The target is FliS from Pseudomonadota, a flagellar secretion chaperone that escorts flagellin before its export. The site is a largely nonpolar surface spread over several helices and a connecting loop, with charged residues along its edges.

Target sequence: MFTPFHSRSANAYKVVGIETGIPQADPHTLVNMLFEGLLQQIGAARSALARGDIKAKCKHIVSAVRLLEEGLKGGLNHSAGGTLAQTLQDIYDFCEMRLTQANVRNDDRMLDEVRQVIEPIADAWKRIGGAVPVPERVM

The starting design is a minibinder of 64 residues with three helices: MKKKLDPEKRKEFKELAELFISLEAKNVSLEELSERAYEIFKEYGDVIFGPEQKEYLKEFAKKL

In silico complex, binder last:
């Protein structure tokens, strides 16, 4: 029996910014974690490519594709979101295609194109608020 | 309950997606893209990722 969400060592990789913890996360916070993780994987792929580490580059791109496909796309509510959910899916599908092309071609420019698409969307999502209290700073 | 998208917002979203996807999207500032996405998410964010997706997202996040 295979579930589409099982990864071989996923439980050992609870590395997403966990200062607040997943158990208290509302859907907004969970989606924000997916965006942050995606941008981190793209950045790591770019760093690996820049130093010639092709295996690490491939691993990071595969992780980015899984975050897009299983996380951001898998979390869309098409029945309630309709055209809006479809639009986001189209954007994510484009990003997956470009990541795959970048992986085959070892092309940093294509990795940066995906970042340029995702970053403003991720920023907008972050800005609508969060379930996580922001600690007050004392000056 | 089900929340239907305003026809004007559907058109706006489609235009935004075309800008994001096209190679010419670089002609539109990242700040403008962020602002348009922010307005849409502020109004419709809970429609896109509803309560039924919460458990799915939690299970996926555990695999990260």
């Amino acid at each position: 029996m295979f579930t589409p969400f099982h990864s071989r060592s996923a439980n050992a990789y609870k590395v997403v910014g966990i200062e607040t913890g997943i158990p208290q996360a509302d859907p907004h916070t969970l989606v924000n974690m997916l965006f942050e993780g995606l941008l981190q994987q793209i950045g790591a792929a770019r760093s690996a490519l820049a130093r010639g580490d092709i295996k690490a580059k491939c691993k990071h791109i595969v992780s980015a594709v899984r975050l897009l496909e299983e996380g951001l796309k898998g979390g869309l509510n098409h029945s309630a979101g309709g055209t809006l959910a479809q639009t986001l899916q189209d954007i994510y599908d484009f990003c997956e295609m470009r990541l795959t092309q970048a992986n085959v071609r070892n092309d940093d420019r294509m990795l940066d194109e995906v970042r340029q698409v995702i970053e403003p969307i991720a920023d907008a999502w972050k800005r609508i608020g969060g379930a996580v209290p922001v600690p007050e700073r004392v000056m | 309950m089900k929340k239907k998208l305003d026809p004007e917002k559907r058109k706006e979203f489609k235009e935004l997606a075309e800008l994001f996807i096209s190679l010419e999207a670089k002609n539109v500032s990242l700040e403008e893209l962020s602002e348009r996405a922010y307005e849409i998410f502020k109004e419709y964010g809970d429609v896109i990722f509803g309560p039924e997706q919460k458990e799915y997202l939690k299970e996926f996040a555990k695999k990260l």

All statements about binding here rest on computed assessments of predicted structures, not on measurements. Each step edits the current lead, the best design so far, and is compared with it. Edits are carried forward only when the variant ranks higher.

Step 1, N27D/F60K, is predicted to be neutral. Binder position 27 lies in a loop and has no steady contact in either form. In helix 3, Phe60 rests against the target's Leu34, Arg66, Leu67, Glu70 and Gly71. Lysine keeps only the last two but forms a salt bridge with Glu70, which may offset the lost packing.

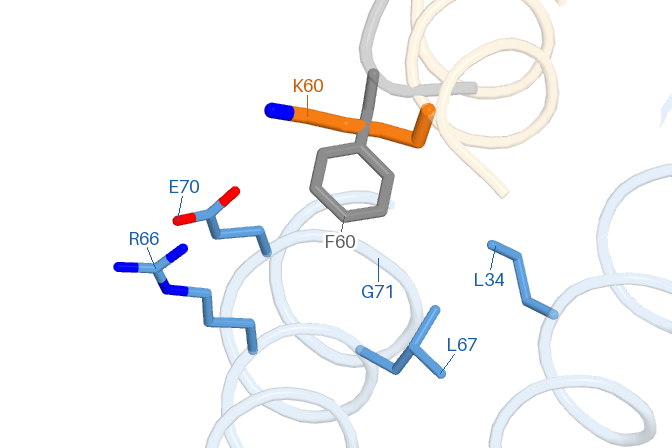
F60K beside target Leu34, Leu67 and Glu70, with the old side chain gray, the new one orange and target residues blue. Here and below, any dashes link polar atoms that lie close in one sampled model; the text follows the consensus of the predictions, so the two can differ.

Step 2, A17L, leaves predicted binding about the same. Ala17 in helix 1 meets the target's Thr87 and Ile91. The leucine variant cannot be placed reliably, so how the extra bulk fits is unclear.

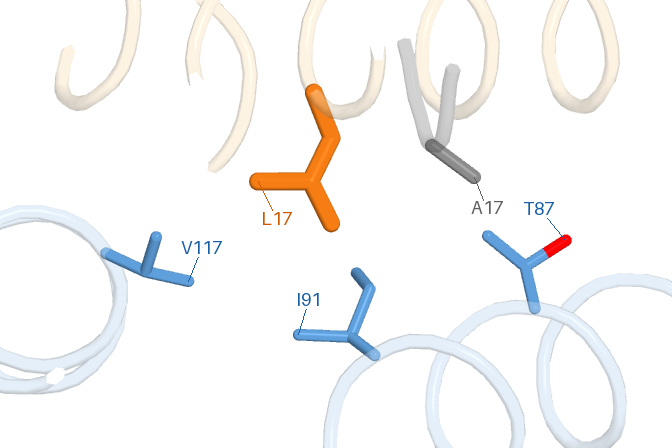
A17L with target Thr87, Ile91 and Val117.

Step 3, G50M/F60Y, is disfavored by the calculation. The binder's loop residue Gly50 only grazes target Asn77, while Phe60 covers a partly nonpolar patch. Replacing glycine could strain the loop, or the new hydroxyl could be costly to bury, but the modelled pose is too uncertain to say.

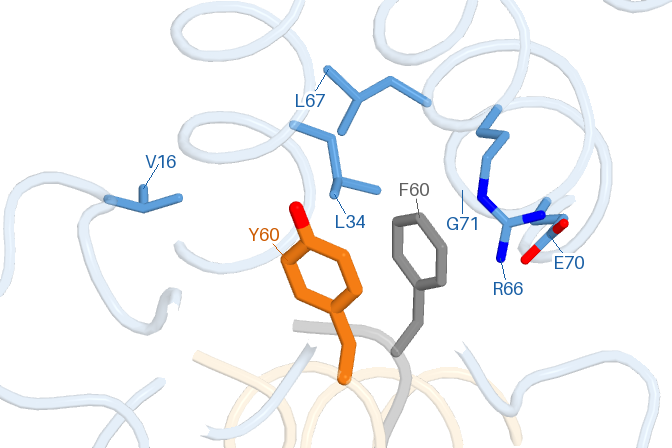
F60Y, overlaid on the current lead's pose, with target Leu34, Arg66, Leu67 and Glu70.

In step 4, L33I is predicted to be neutral. Leu33 in helix 2 has no consistent partner, whereas isoleucine reaches target Pro120. This small nonpolar contact seems to add little.

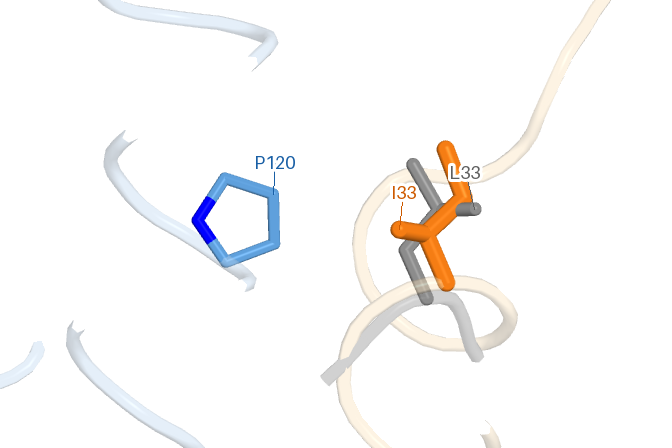
L33I next to target Pro120.

Step 5, F49N/Y56N, is predicted to diminish binding. The binder's Phe49 extends from a loop toward target Val31, Gly75, Leu76 and Trp125. Tyr56 in helix 3 lies over the target's Gly74 and Gly75 and hydrogen bonds to its Glu70 backbone. Small, polar asparagines probably cannot replace this aromatic surface, though the variant has no dependable pose and neither edit can be blamed alone.

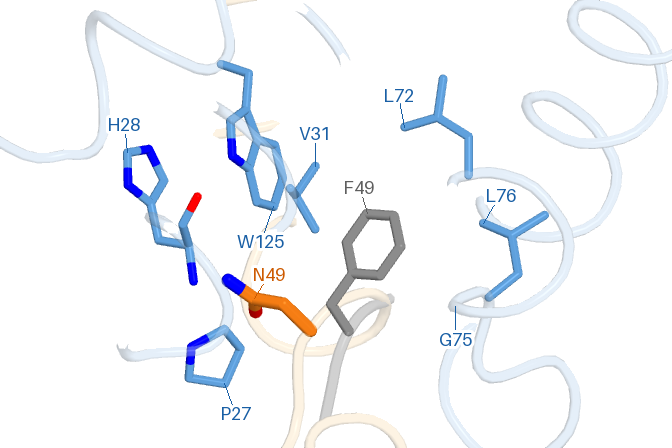
F49N among target Val31, Gly75, Leu76 and Trp125.

Step 6, L57F/L64D, is predicted to be deleterious. The binder's Leu57 in helix 3 touches target Leu30, and its terminal Leu64 touches target Leu67. A bulkier ring and a charge could each disturb these aliphatic contacts, but the new geometry is unresolved.

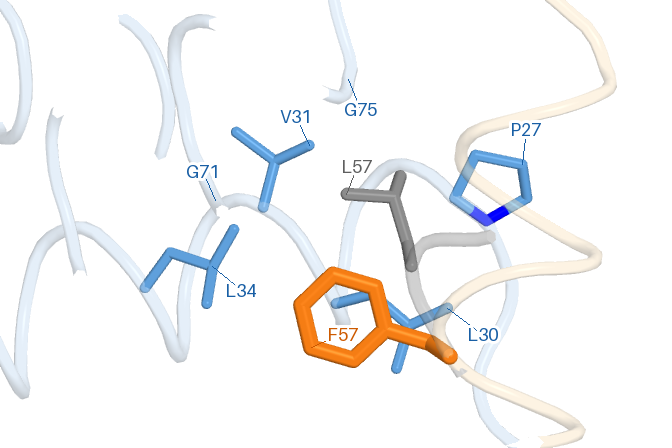
L57F, overlaid on the current lead's pose, with target Pro27, Leu30 and Val31.

Step 7, L5Y/F49Y, is predicted to boost binding greatly. The binder's loop residue Tyr5 meets target Thr83 and Leu84, as leucine does. Tyr49 keeps the contacts of the phenylalanine ring, adds packing against target Leu72, and hydrogen bonds to the target's Leu72 backbone and Tyr92. This mostly nonpolar pocket thus appears to offer partners for a hydroxyl, although this step alone cannot divide the credit. Both edits enter the current lead.

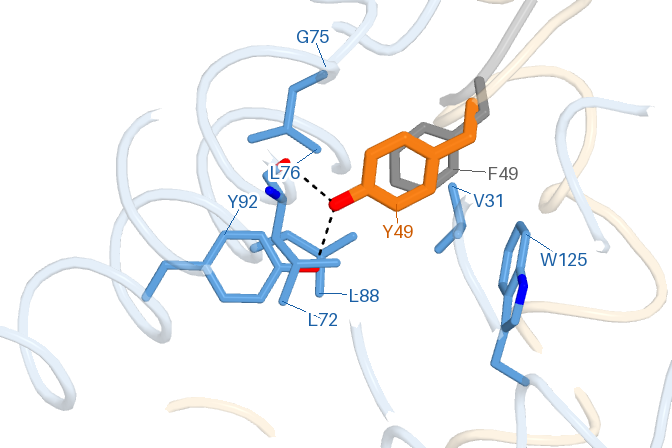
F49Y with target Leu72, Tyr92 and Trp125.

In step 8, the calculation disfavors S34V/I48F. Both positions are in helix 2. Valine still touches target Pro120 but loses serine's hydrogen bonds to that residue's backbone and to target Asp123. Phe48 keeps the backbone hydrogen bond with target Asn77 and adds the target's Leu76 and Ala85 to its contacts, yet binder Gln53 loses its own bond to Asn77. The added nonpolar surface apparently does not repay the polar losses.

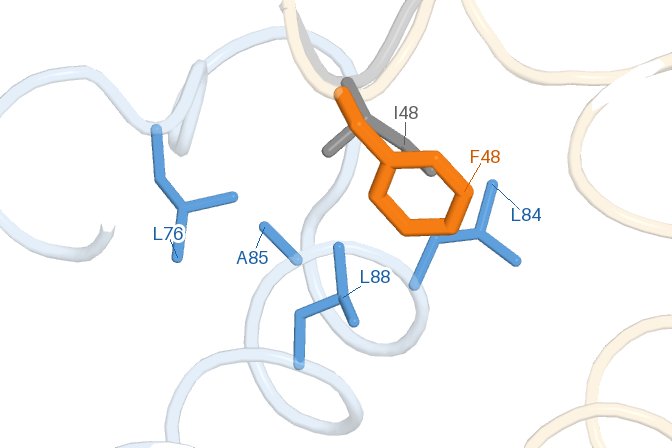
I48F against target Leu76, Leu84, Ala85 and Leu88.

Step 9, R10E, is predicted to be beneficial. Arg10 in helix 1 simply leans on target Thr83, whereas glutamate accepts a hydrogen bond from it. The binder's Phe13 and Leu16 also gain interactions with target Thr87, and its Ser34 bonds to target Arg127, so a better seating of the binder may contribute. Glu10 is carried forward.

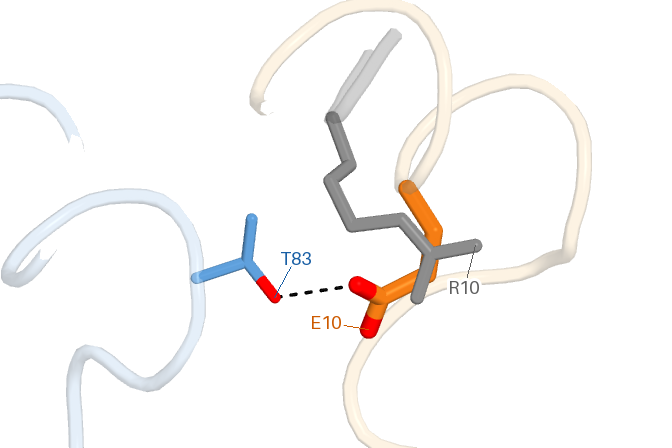
R10E beside target Thr83.

Step 10, L23G, is favored by the calculation. Leu23, in the loop after helix 1, contacts target Gln116, while glycine merely brushes target Glu113. Along helix 1, Phe13 gains packing with target Thr87 and Leu88, and Phe20 with target Val117, although the Thr87 interactions gained in step 9 disappear. A small, flexible residue may let the helix settle differently. Gly23 joins the current lead.

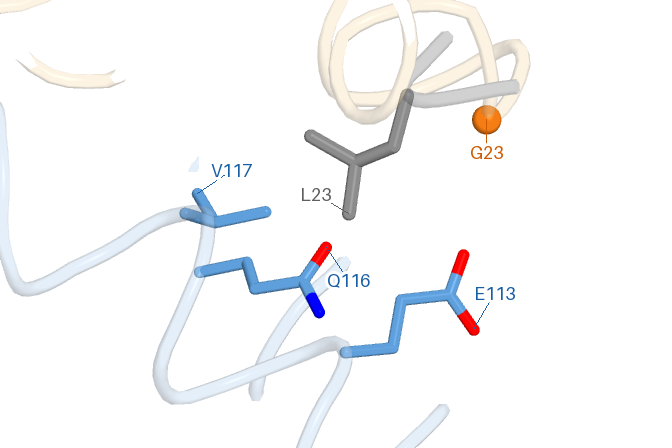
L23G near target Glu113, Gln116 and Val117.

Step 11, Y38W, is predicted to be neutral. Tyr38 in helix 2 lies against the target's Ala124, Arg127 and Ile128. Tryptophan retains the first two, suggesting that either ring covers this patch adequately.

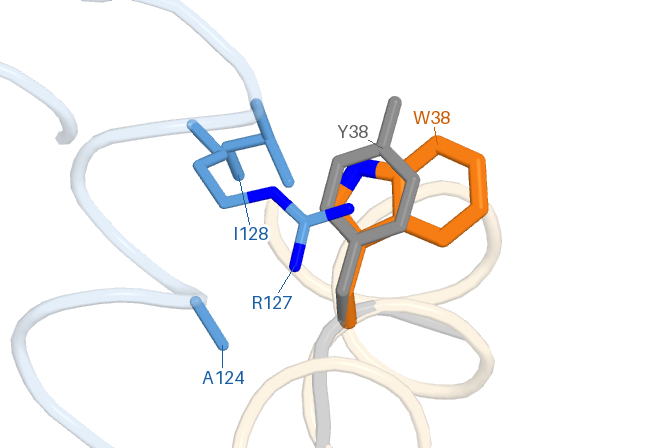
Y38W with target Ala124, Arg127 and Ile128.

In step 12, Q53T is predicted to diminish binding. Gln53 in helix 3 touches target Gly75 and hydrogen bonds to target Asn77. Threonine instead bonds to the Gly75 backbone and meets target Pro27, while contacts farther along helix 3 rearrange. Glutamine's longer reach seems to suit this site better.

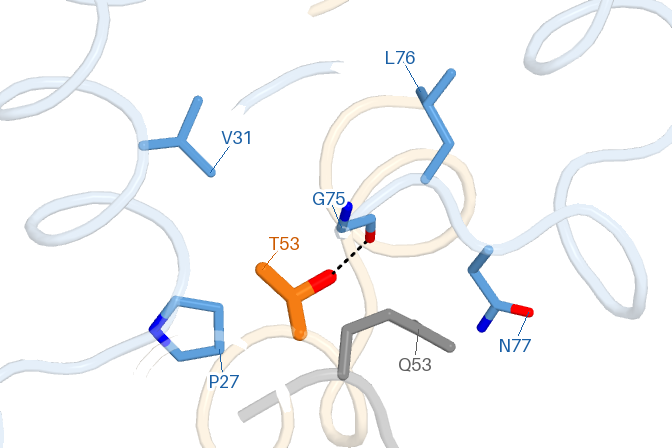
Q53T with target Pro27, Gly75 and Asn77.

Step 13, F41D, is predicted to be strongly deleterious. Phe41 in helix 2 nestles among the target's Leu88, Ile121, Ala124, Trp125 and Ile128. The aspartate variant yields no trustworthy pose. A likely reason is that a carboxylate here would have to shed water with no countercharge to receive it.

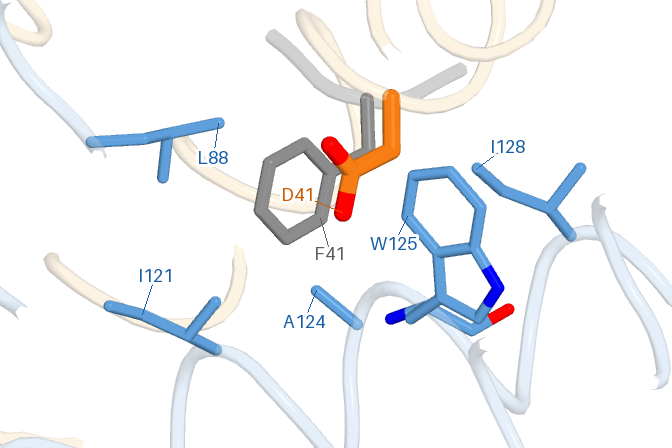
F41D among target Leu88, Ile121, Trp125 and Ile128.

The calculation disfavors L64G in step 14. The binder's terminal leucine contacts target Leu67, whereas glycine only skims target Arg66. Even at the chain's end, a nonpolar side chain may help hold the binder down.

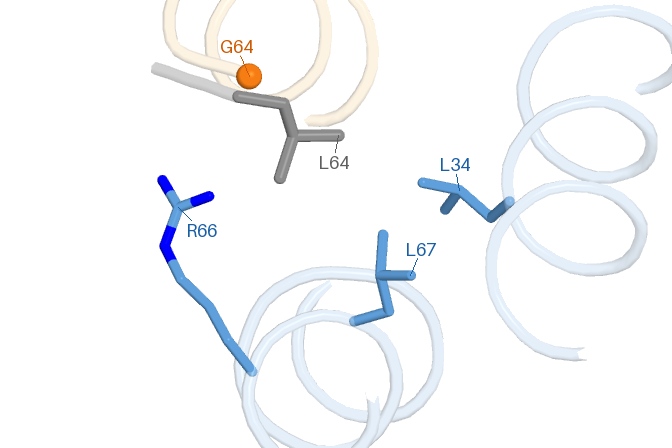
L64G near target Leu34, Arg66 and Leu67.

Step 15, Y5F, makes no clear difference to predicted binding. In the current lead, Tyr5 sits against target Gly81 and Leu84 and hydrogen bonds to the backbone of target Ala80. Phenylalanine keeps the packing without the bond, so this hydroxyl looks dispensable. The current lead retains tyrosine.

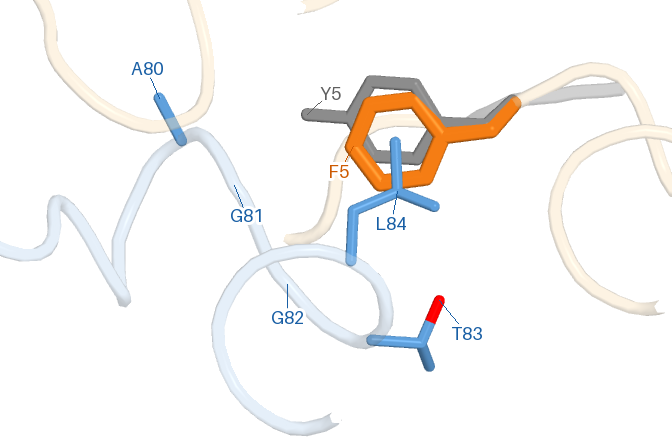
Y5F beside target Ala80, Gly81 and Leu84.

Step 16, Y49F, is predicted to diminish binding. The ring keeps most of its neighbors but loses contact with target Leu72 and the hydrogen bonds to that residue and target Tyr92. Binder Gln53 also loses its bond to target Asn77. This reversal isolates one edit from step 7 and, together with step 15, suggests that a hydroxyl's value depends on where it sits: it counts in this pocket and hardly at all at position 5.

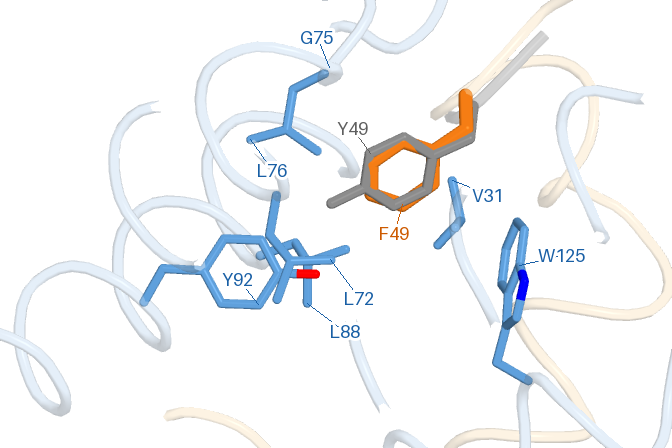
Y49F with target Leu72, Tyr92 and Trp125.

In step 17, F41L is predicted to be neutral. Of the phenylalanine's partners, leucine keeps only target Trp125, so the contacts alone do not explain the tie. Set beside F41D, it suggests that nonpolar character matters more here than an aromatic ring.

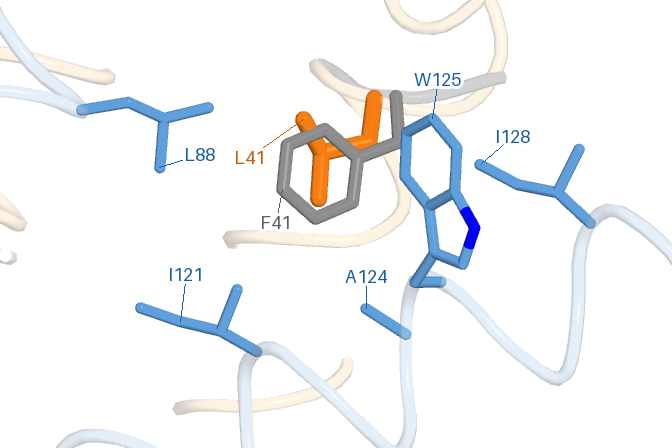
F41L among target Leu88, Ile121, Trp125 and Ile128.

Step 18, L64W, is neither favored nor disfavored by the calculation. Tryptophan preserves the contact with target Leu67 and extends to target Ser63 and Arg66. Given the glycine result, some nonpolar bulk seems useful here, with leucine already supplying enough.

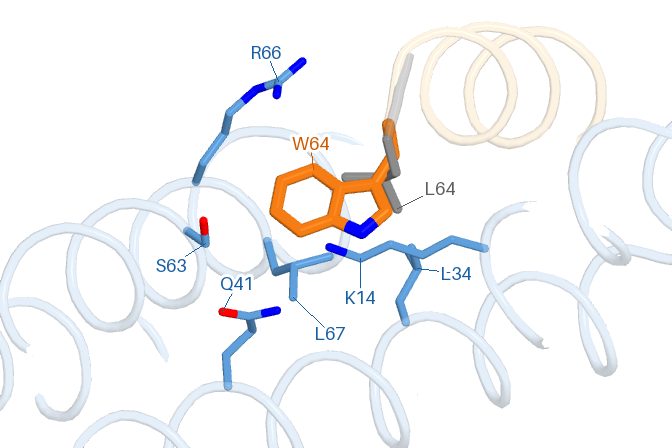
L64W near target Ser63, Arg66 and Leu67.

The best design overall is the lead from step 10, which carries L5Y/R10E/L23G/F49Y and is predicted to bind far better than the start, with a confidently modelled interface.

Final sequence: MKKKYDPEKEKEFKELAELFISGEAKNVSLEELSERAYEIFKEYGDVIYGPEQKEYLKEFAKKL

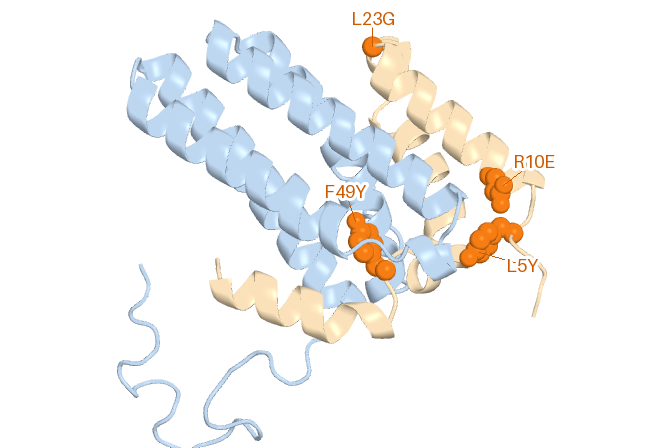
The whole final complex, with the target pale blue, the binder pale orange and the side chains that differ from the start as orange spheres.

Against FliS, the predictions favor broad nonpolar coverage secured by a few well-placed hydrogen bonds. The clearest preference is tyrosine at binder position 49, where the ring fills a pocket and the hydroxyl reaches the target's Leu72 backbone and Tyr92. They also favor a hydrophobic side chain at 41 (phenylalanine or leucine) and at 64 (leucine or tryptophan), glutamine over threonine at 53, glutamate over arginine at 10, and glycine over leucine at 23. Positions 5 and 38 each accept both aromatic residues tried.

The binder's Phe13 and Phe20 supply further modelled packing but are untested, while its Ser34, Ile48, Tyr56, Leu57 and Phe60 are changed only in pairs, so their individual needs are less certain. The calculations argue against aspartate at 41, removing the side chain at 64, dropping the hydroxyl at 49, and trading polar contacts for bulk as S34V/I48F does.